The target is a DnaD domain protein from an unclassified Gemella: MKNLKLEGLYVNKDLLLNFNNYKITADEMLFLLQISYISEQGDRQFDAKQFSKELSITEEQLLSKLQSLYKKNIIKISETKRIIFLISNQEDNYYTLKELLSLTEKWVNRILTPQEIDIIGTWIDNKFTKKDIQEAFNISKSVKNIKYINSILNNTTAELNDDINEDDILNYDWIK

The starting binder is a nanobody, numbered sequentially along its chain: EVQLVESGGGLVQAGGSLRLSCVASGITIKNNWMAWYRQPPGNERDWVATIFQSSTYYADSVKGRFTVSRDNAKNTLYLQMNSLEPEDTATYYCWDWDNKIWGQGTLVTVSS

Structure prediction before any mutation:
């Protein structure tokens, strides 16, 4: 084990610090993280032999651990053999409006105008993720203009197809 | 009162078949994780098979020879055992994972 390639696993803060509130043990919490990871949050079809092999446990041990979480209403198993997580180890992917307003005021280093506040509100309504917004800020670099960030958010996917009509903000040609 | 009662065990020659039954009372097994275990003489209990909803799972040593099933109308779990071998000799136990209840066991003896 001299060359360790580390891939990160997100761990929800509430699950990590407060798992006792869900009436699960530390071993059950670890298993919940493991099974959520290898099942790709339930997108991967459950296969007892394959999953037990990947976790280096017996099929009996795997089934016992699943039954324990099932009985505690942490998971269900669908008719299509997928694990449904009722308590999920998922990243919080969205800002609140309060967080966005605070972030953007700090970024532009001034008080936001009512028009800018309205623009930022549409980012929530359009369900742009934290990742989407952070990438738009990275693209903008030193251009501290809320309208410019908005144009980046609304145009990103259209520029990957050379033949697509753009309903663009005509000030810039951002992607070639 | 909640209990699981196994039956159907006995003496059988190698290559033979038996069907074990486990009748539940005081609980409904329809939605429970139900299992068969066996304890060979002088040994630990070994997992045999599990059934949950429409899914069945088997230990490698019995796969293809044993079939677990249940009849929800009779509240009964079954184990059909085919191509029996002397190493299948054991006391067979019904286990309800949800309620953590064992049956009393039924002895299966496979002679060569």
């Amino acid at each position: 084990m001299k060359n360790l390639k580390l891939e990160g696993l997100y761990v929800n803060k509430d699950l990590l610090l407060n798992f006792n509130n869900y009436k699960i043990t530390a071993d059950e919490m670890l298993f919940l993280l493991q099974i959520s990871y290898i099942s790709e949050q339930g997108d991967r079809q459950f296969d007892a032999k394959q999953f037990s092999k990947e976790l280096s446990i017996t099929e009996e041990q795997l089934l016992s651990k699943l039954q324990s979480l099932y009985k505690k209403n942490i998971i269900k198993i669908s008719e299509t053999k997928r694990i449904i997580f009722l308590i999920s180890n998922q990243e919080d992917n969205y800002y609140t409006l309060k967080e966005l307003l605070s972030l953007t005021e700090k970024w532009v280093n001034r008080i936001l105008t009512p028009q800018e506040i309205d623009i930022i509100g549409t980012w929530i309504d359009n369900k742009f993720t934290k990742k989407d917004i952070q990438e738009a800020f990275n693209i903008s670099k030193s251009v501290k203009n809320i309208k410019y960030i908005n144009s980046i958010l609304n145009n990103t996917t259209a520029e990957l197809n050379d033949d697509i009509n753009e309903d663009d903000i005509l000030n810039y040609d951002w992607i070639k | 009162e909640v209990q699981l009662v196994e039956s159907g065990g006995g003496l059988v020659q190698a290559g033979g078949s038996l069907r074990l039954s486990c009748v539940a009372s005081g609980i409904t097994i329809k939605n429970n994780w139900m299992a068969w275990y066996r304890q060979p003489p002088g040994n630990e209990r070994d997992w045999v098979a599990t059934i949950f909803q429409s899914s069945t799972y088997y230990a490698d040593s019995v796969k293809g020879r044993f079939t677990v099933s249940r009849d929800n109308a009779k509240n009964t779990l079954y184990l059909q055992m085919n191509s029996l071998e002397p190493e299948d000799t054991a006391t067979y136990y019904c286990w309800d994972w949800d309620n953590k209840i064992w049956g009393q066991g039924t002895l299966v003896t496979v002679s060569s």

Every structure and change in binding here is computed, not measured.

## Trial 1

How does the binder fare with isoleucine in place of Phe52, phenylalanine in place of Ser55 and arginine in place of Asn99?

Prediction: It greatly underperforms the starting baseline in silico. In CDR2, Phe52 originally rests against target Tyr70, while Ser55 grazes target Lys81. The variant has no reliable placement, leaving the cause unclear.

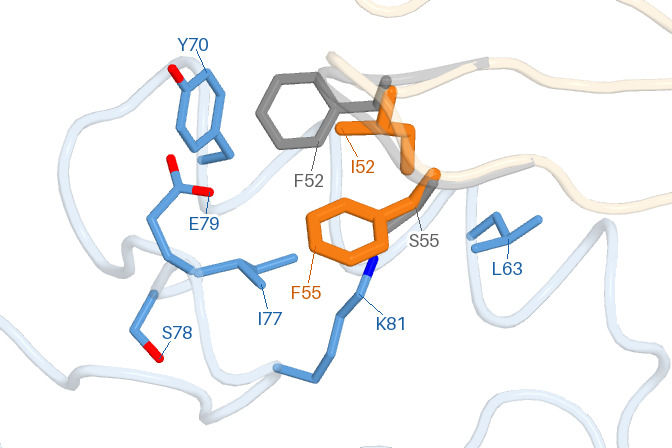
Isoleucine 52 and phenylalanine 55 overlaid on the baseline pose near target Tyr70 and Lys81, with old side chains gray, new ones orange and target residues blue. Dashes in these pictures mark polar contacts in a single prediction; the description keeps to bonds found in a majority of the models.

## Trial 2

What about tyrosine in place of Phe52, valine in place of Tyr58 and serine in place of Asn99?

Prediction: Predicted binding is much weaker. Tyrosine adds a hydroxyl to the ring that meets target Tyr70. That may fit poorly, but no dependable structure emerges to check against.

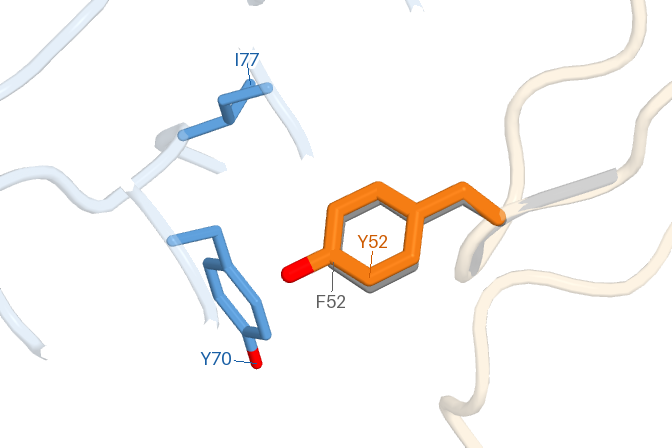
Tyrosine 52 overlaid on the baseline pose near target Tyr70 and Ile77.

## Trial 3

What follows from lysine in place of Ser55 and aspartate in place of both Tyr57 and Asn99?

Prediction: The combination is computed to be strongly unfavorable, and its placement is uncertain. Baseline Tyr57 covers target Phe46, Ala48 and Leu63, a nonpolar patch that probably suits a short, charged side chain poorly.

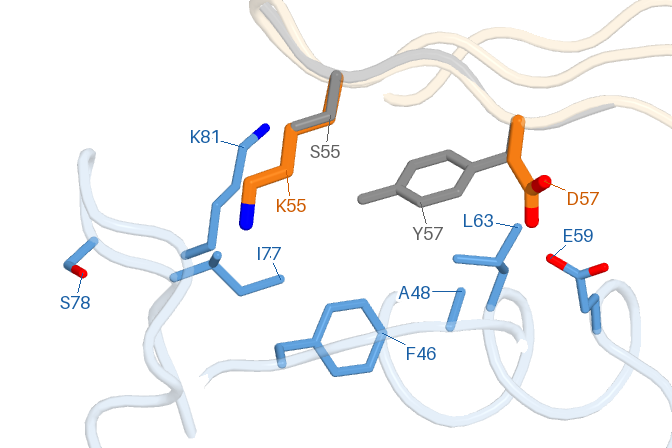
Aspartate 57 and lysine 55 overlaid on the baseline pose near target Phe46, Leu63 and Lys81.

## Trial 4

What happens with tryptophan in place of Ser54, tyrosine in place of Trp97 and leucine in place of Asp98?

Prediction: Predicted binding is far weaker. In the baseline's CDR3, Trp97 lies against target Ser64 and Gln67, and Asp98 makes a backbone hydrogen bond to target Lys71. Both may be disturbed, though the new contacts are unresolved.

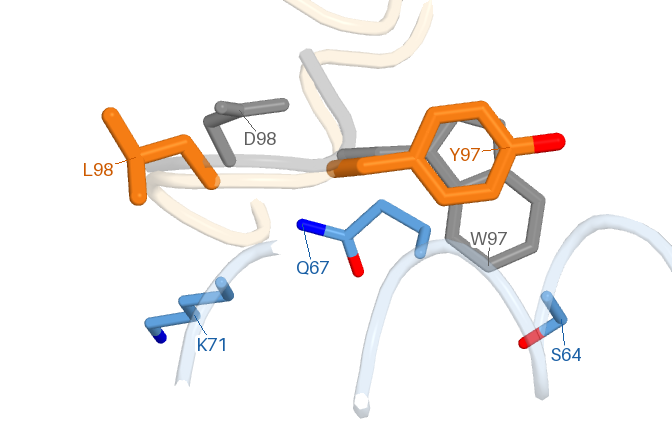
Tyrosine 97 and leucine 98 with target Ser64, Gln67 and Lys71.

## Trial 5

How do threonine in place of Asn31, glutamate in place of Asp98 and tyrosine in place of Asn99 compare?

Prediction: They underperform in silico. Glutamate keeps the backbone bond to target Lys71, position 31 loses a glancing touch on target Tyr70, and position 99 stays unengaged. Binder Phe52 even gains target Ile77, so the contacts hardly explain the decline.

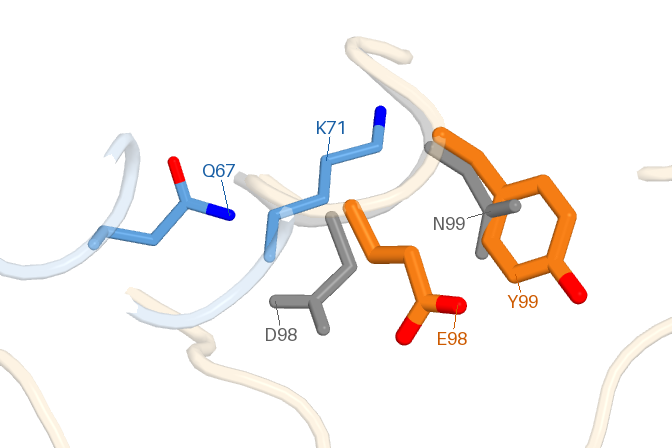
Glutamate 98 and tyrosine 99 with target Gln67 and Lys71.

## Trial 6

What comes of phenylalanine in place of Trp33, asparagine in place of Ser54 and methionine in place of Ser55?

Prediction: Predicted binding is weaker. The smaller ring in CDR1 keeps target Gln67 and Tyr70 but loses Ile77. Methionine reaches target Ile77 and Lys81, and binder Thr50 and Phe52 add packing, apparently without compensating.

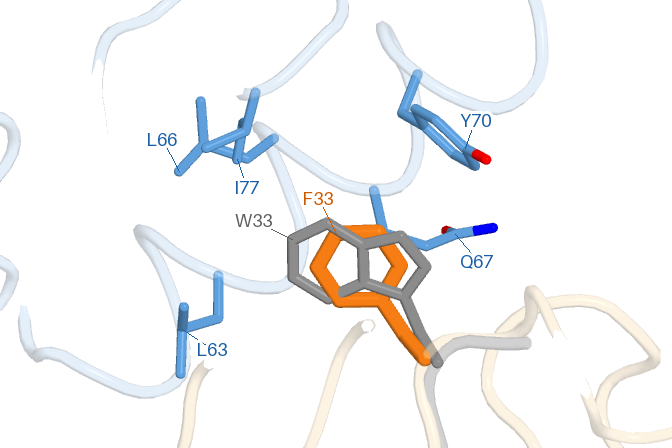
Phenylalanine 33 with target Gln67, Tyr70 and Ile77.

## Trial 7

What if the binder has leucine in place of Trp33 and phenylalanine in place of both Trp97 and Asp98?

Prediction: This is computed to be highly unfavorable. Both tryptophans originally press against target Gln67. Shrinking them together may leave that helix poorly covered, but the modelled complex is too uncertain to tell.

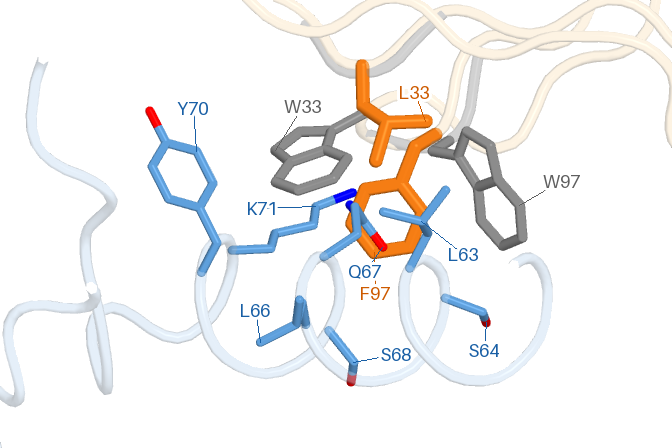
Leucine 33 and phenylalanine 97 overlaid on the baseline pose near target Ser64, Gln67 and Tyr70.

## Trial 8

How about arginine in place of Tyr57, with threonine in place of both Ser55 and Asp98?

Prediction: The variant underperforms heavily in silico and finds no settled position. Position 57 again brings charge to the target's nonpolar patch, this time positive, although losing Asp98 could also matter.

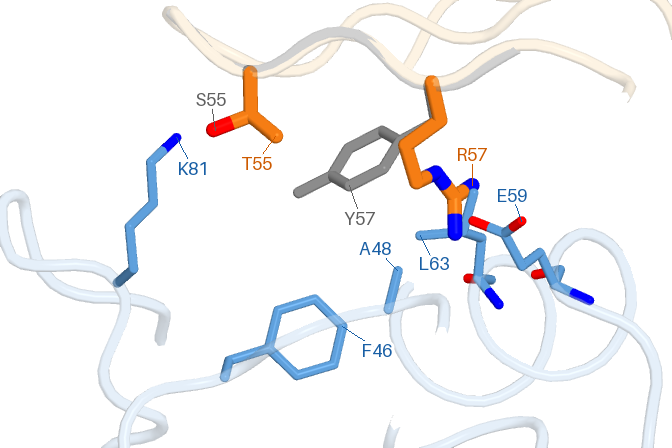
Arginine 57 and threonine 55 overlaid on the baseline pose near target Phe46, Leu63 and Lys81.

## Trial 9

What results from lysine in place of Tyr57, glutamate in place of Tyr58 and arginine in place of Asn99?

Prediction: Predicted binding is much weaker, with no trustworthy geometry. Lysine removes the ring that covers target Phe46, Ala48 and Leu63. Binder Tyr58 originally skims target Glu59, which might repel the new glutamate.

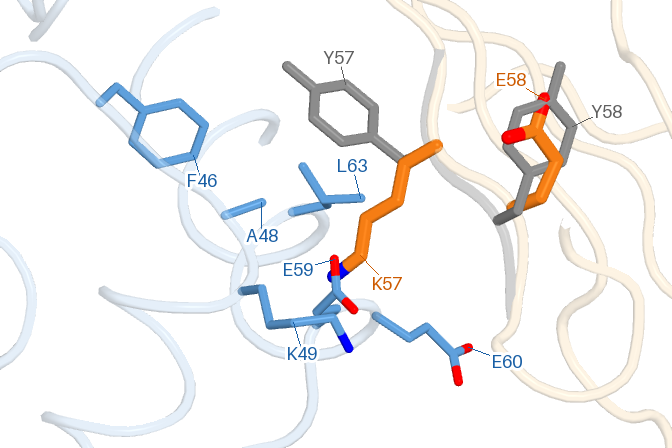
Lysine 57 and glutamate 58 overlaid on the baseline pose near target Phe46, Glu59 and Leu63.

## Trial 10

What does aspartate in place of Ser54 do alone?

Prediction: The edit is computed to be roughly neutral and is not kept. Neither side chain engages the target consistently, so the added charge probably remains in water.

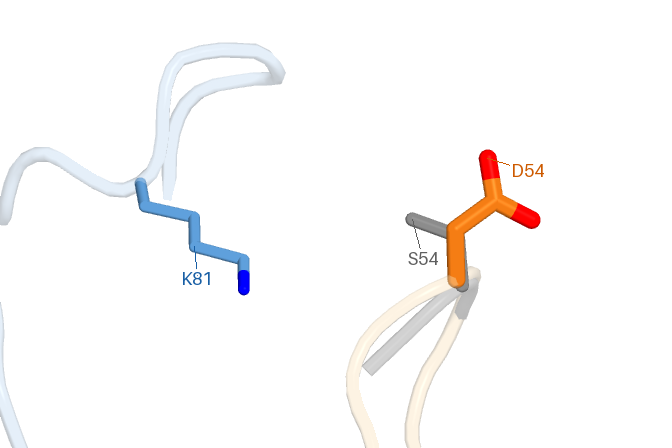
Aspartate 54 with target Lys81.

## Trial 11

What does glutamine in place of Ser55 do alone?

Prediction: It outperforms in silico and becomes the baseline. Where serine only grazes target Lys81, glutamine lies against it and hydrogen-bonds to the backbone of target Ser78. Its longer reach and amide tip plausibly suit this strand. Binder Trp33 also gains target Leu66.

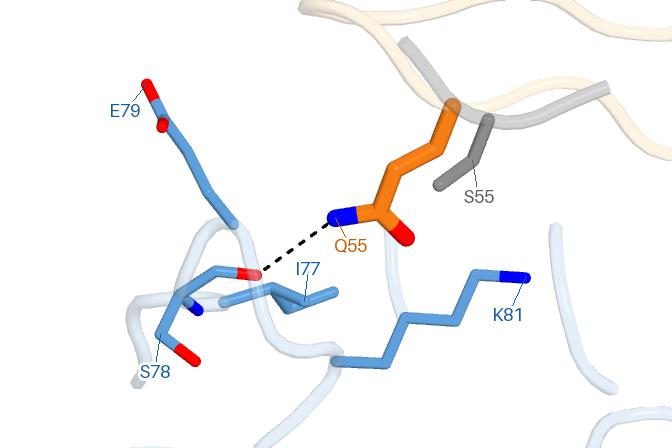
Glutamine 55 with target Ser78 and Lys81.

## Trial 12

With Gln55 retained, what follows from aspartate in place of both Thr50 and Asn99, plus asparagine in place of Tyr58?

Prediction: Predicted binding is far weaker. Binder Thr50 sits at the edge of target Leu63, where burying a carboxylate could be costly. Without a reliable complex, that remains an inference.

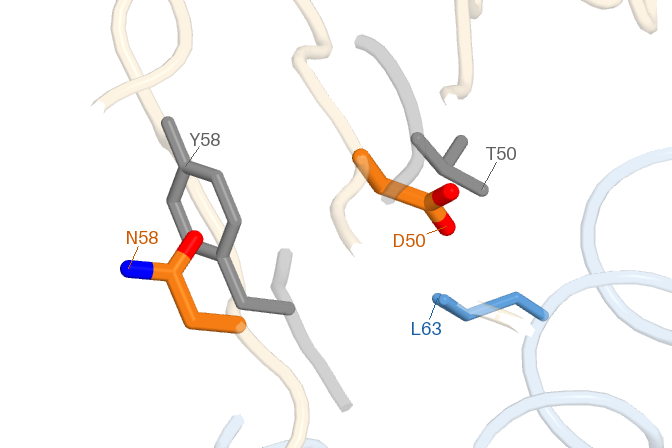
Aspartate 50 and asparagine 58 with target Leu63.

## Trial 13

What about arginine in place of both Phe52 and Tyr58, with aspartate in place of Asn99?

Prediction: The set is computed to be very unfavorable. In this baseline Phe52 leans on target Ile77, an unlikely partner for a charged group, but the variant's own contacts cannot be assigned.

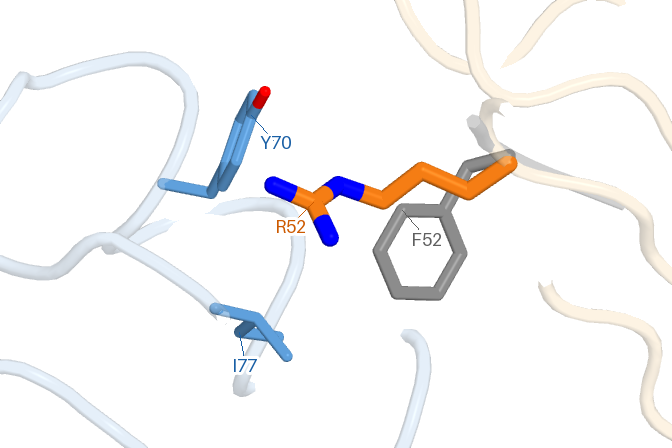
Arginine 52 overlaid on the baseline pose near target Tyr70 and Ile77.

## Trial 14

How do leucine in place of Trp33, serine in place of Asp98 and aspartate in place of Asn99 fare?

Prediction: They underperform by a wide margin in silico. Baseline Trp33 spans target Leu63, Leu66, Gln67, Tyr70 and Ile77, while binder Asp98 bonds to target Gln67 and Lys71. With both changed and no credible placement, neither edit can be singled out.

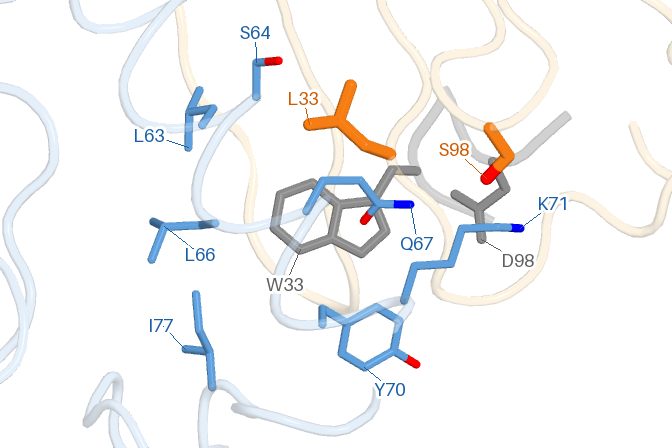
Leucine 33 and serine 98 with target Leu63, Gln67 and Lys71.

## Trial 15

What happens with leucine in place of both Trp33 and Phe52, plus phenylalanine in place of Tyr57?

Prediction: Predicted binding is stronger, and all three edits enter the baseline. Both leucines settle against target Leu63 and Gln67, giving up Ile77, while phenylalanine covers the same patch as tyrosine. Binder Asn31 and Asn32 gain hydrogen bonds to target Gln67 and Lys71, respectively. Target Leu63 gains binder Thr50 but loses binder Trp47 and Trp97.

Smaller side chains may let CDR1 approach the helix, though no edit is isolated. Leu33 also appears in trials 7 and 14, so its effect seems to depend on the accompanying edits.

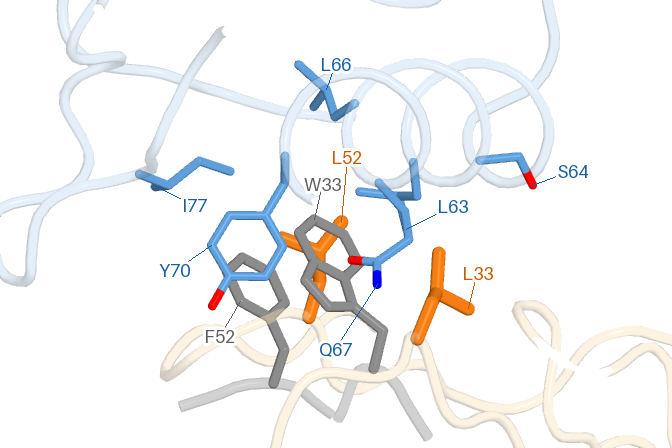
Leucines 33 and 52 with target Leu63, Gln67 and Ile77.

## Trial 16

What comes of lysine in place of Thr50, asparagine in place of Phe57 and glutamate in place of Asp98?

Prediction: This is computed to be strongly unfavorable, with no dependable arrangement. The first two edits put charge and polarity where the baseline packs against target Leu63. Lengthening Asp98 might also disturb its salt bridge with target Lys71.

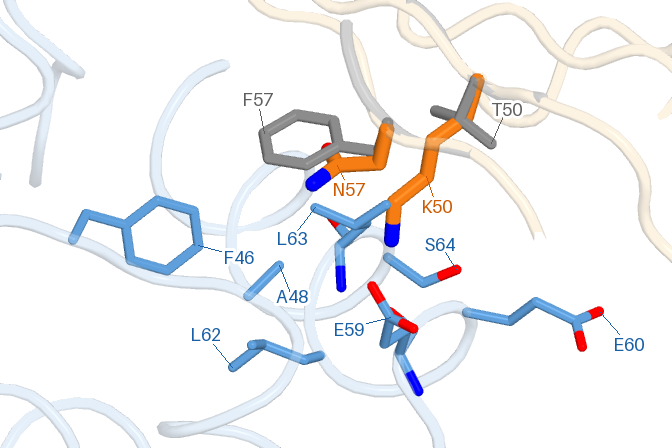
Asparagine 57 and lysine 50 overlaid on the baseline pose near target Phe46, Ala48 and Leu63.

## What the predictions favor

The best design comes from trial 15 and carries Leu33, Leu52, Gln55 and Phe57: EVQLVESGGGLVQAGGSLRLSCVASGITIKNNLMAWYRQPPGNERDWVATILQSQTFYADSVKGRFTVSRDNAKNTLYLQMNSLEPEDTATYYCWDWDNKIWGQGTLVTVSS

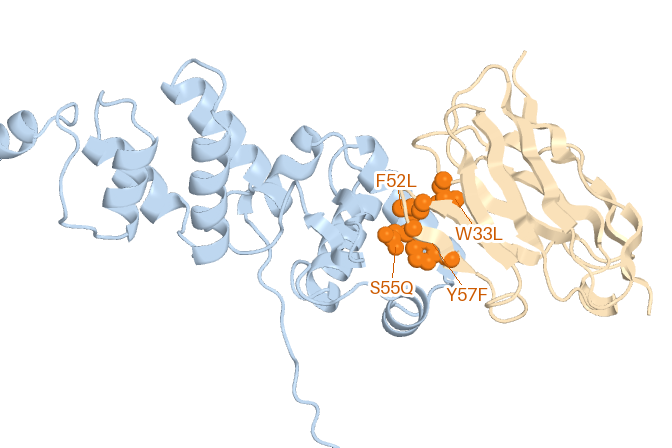
The whole complex, with the target pale blue, the binder pale orange and side chains differing from the start as orange spheres.

Its predicted binding is far stronger than the starting design's, and its interface is modelled with moderate confidence.

The predictions favor a nonpolar center: an aromatic ring at binder position 57 over target Phe46, Ala48 and Leu63, with leucines at 33 and 52 and a small, uncharged Thr50 against the target helix. Around it they favor polar partners. Binder Gln55, the only individually isolated gain, reaches the backbone of target Ser78, while binder Asn31, Asn32 and Asp98 engage target Gln67, Tyr70 and Lys71. Binder Trp97 lays a broad ring over target Ser64, Gln67 and Ser68. The binder's Gln53 and framework Tyr37, Trp47 and Asp60 also make contacts, but go untested.

The predictions argue against charge at binder positions 50, 52 and 57, and against replacing Trp97 or Asp98, although each of these cautions rests on combined edits.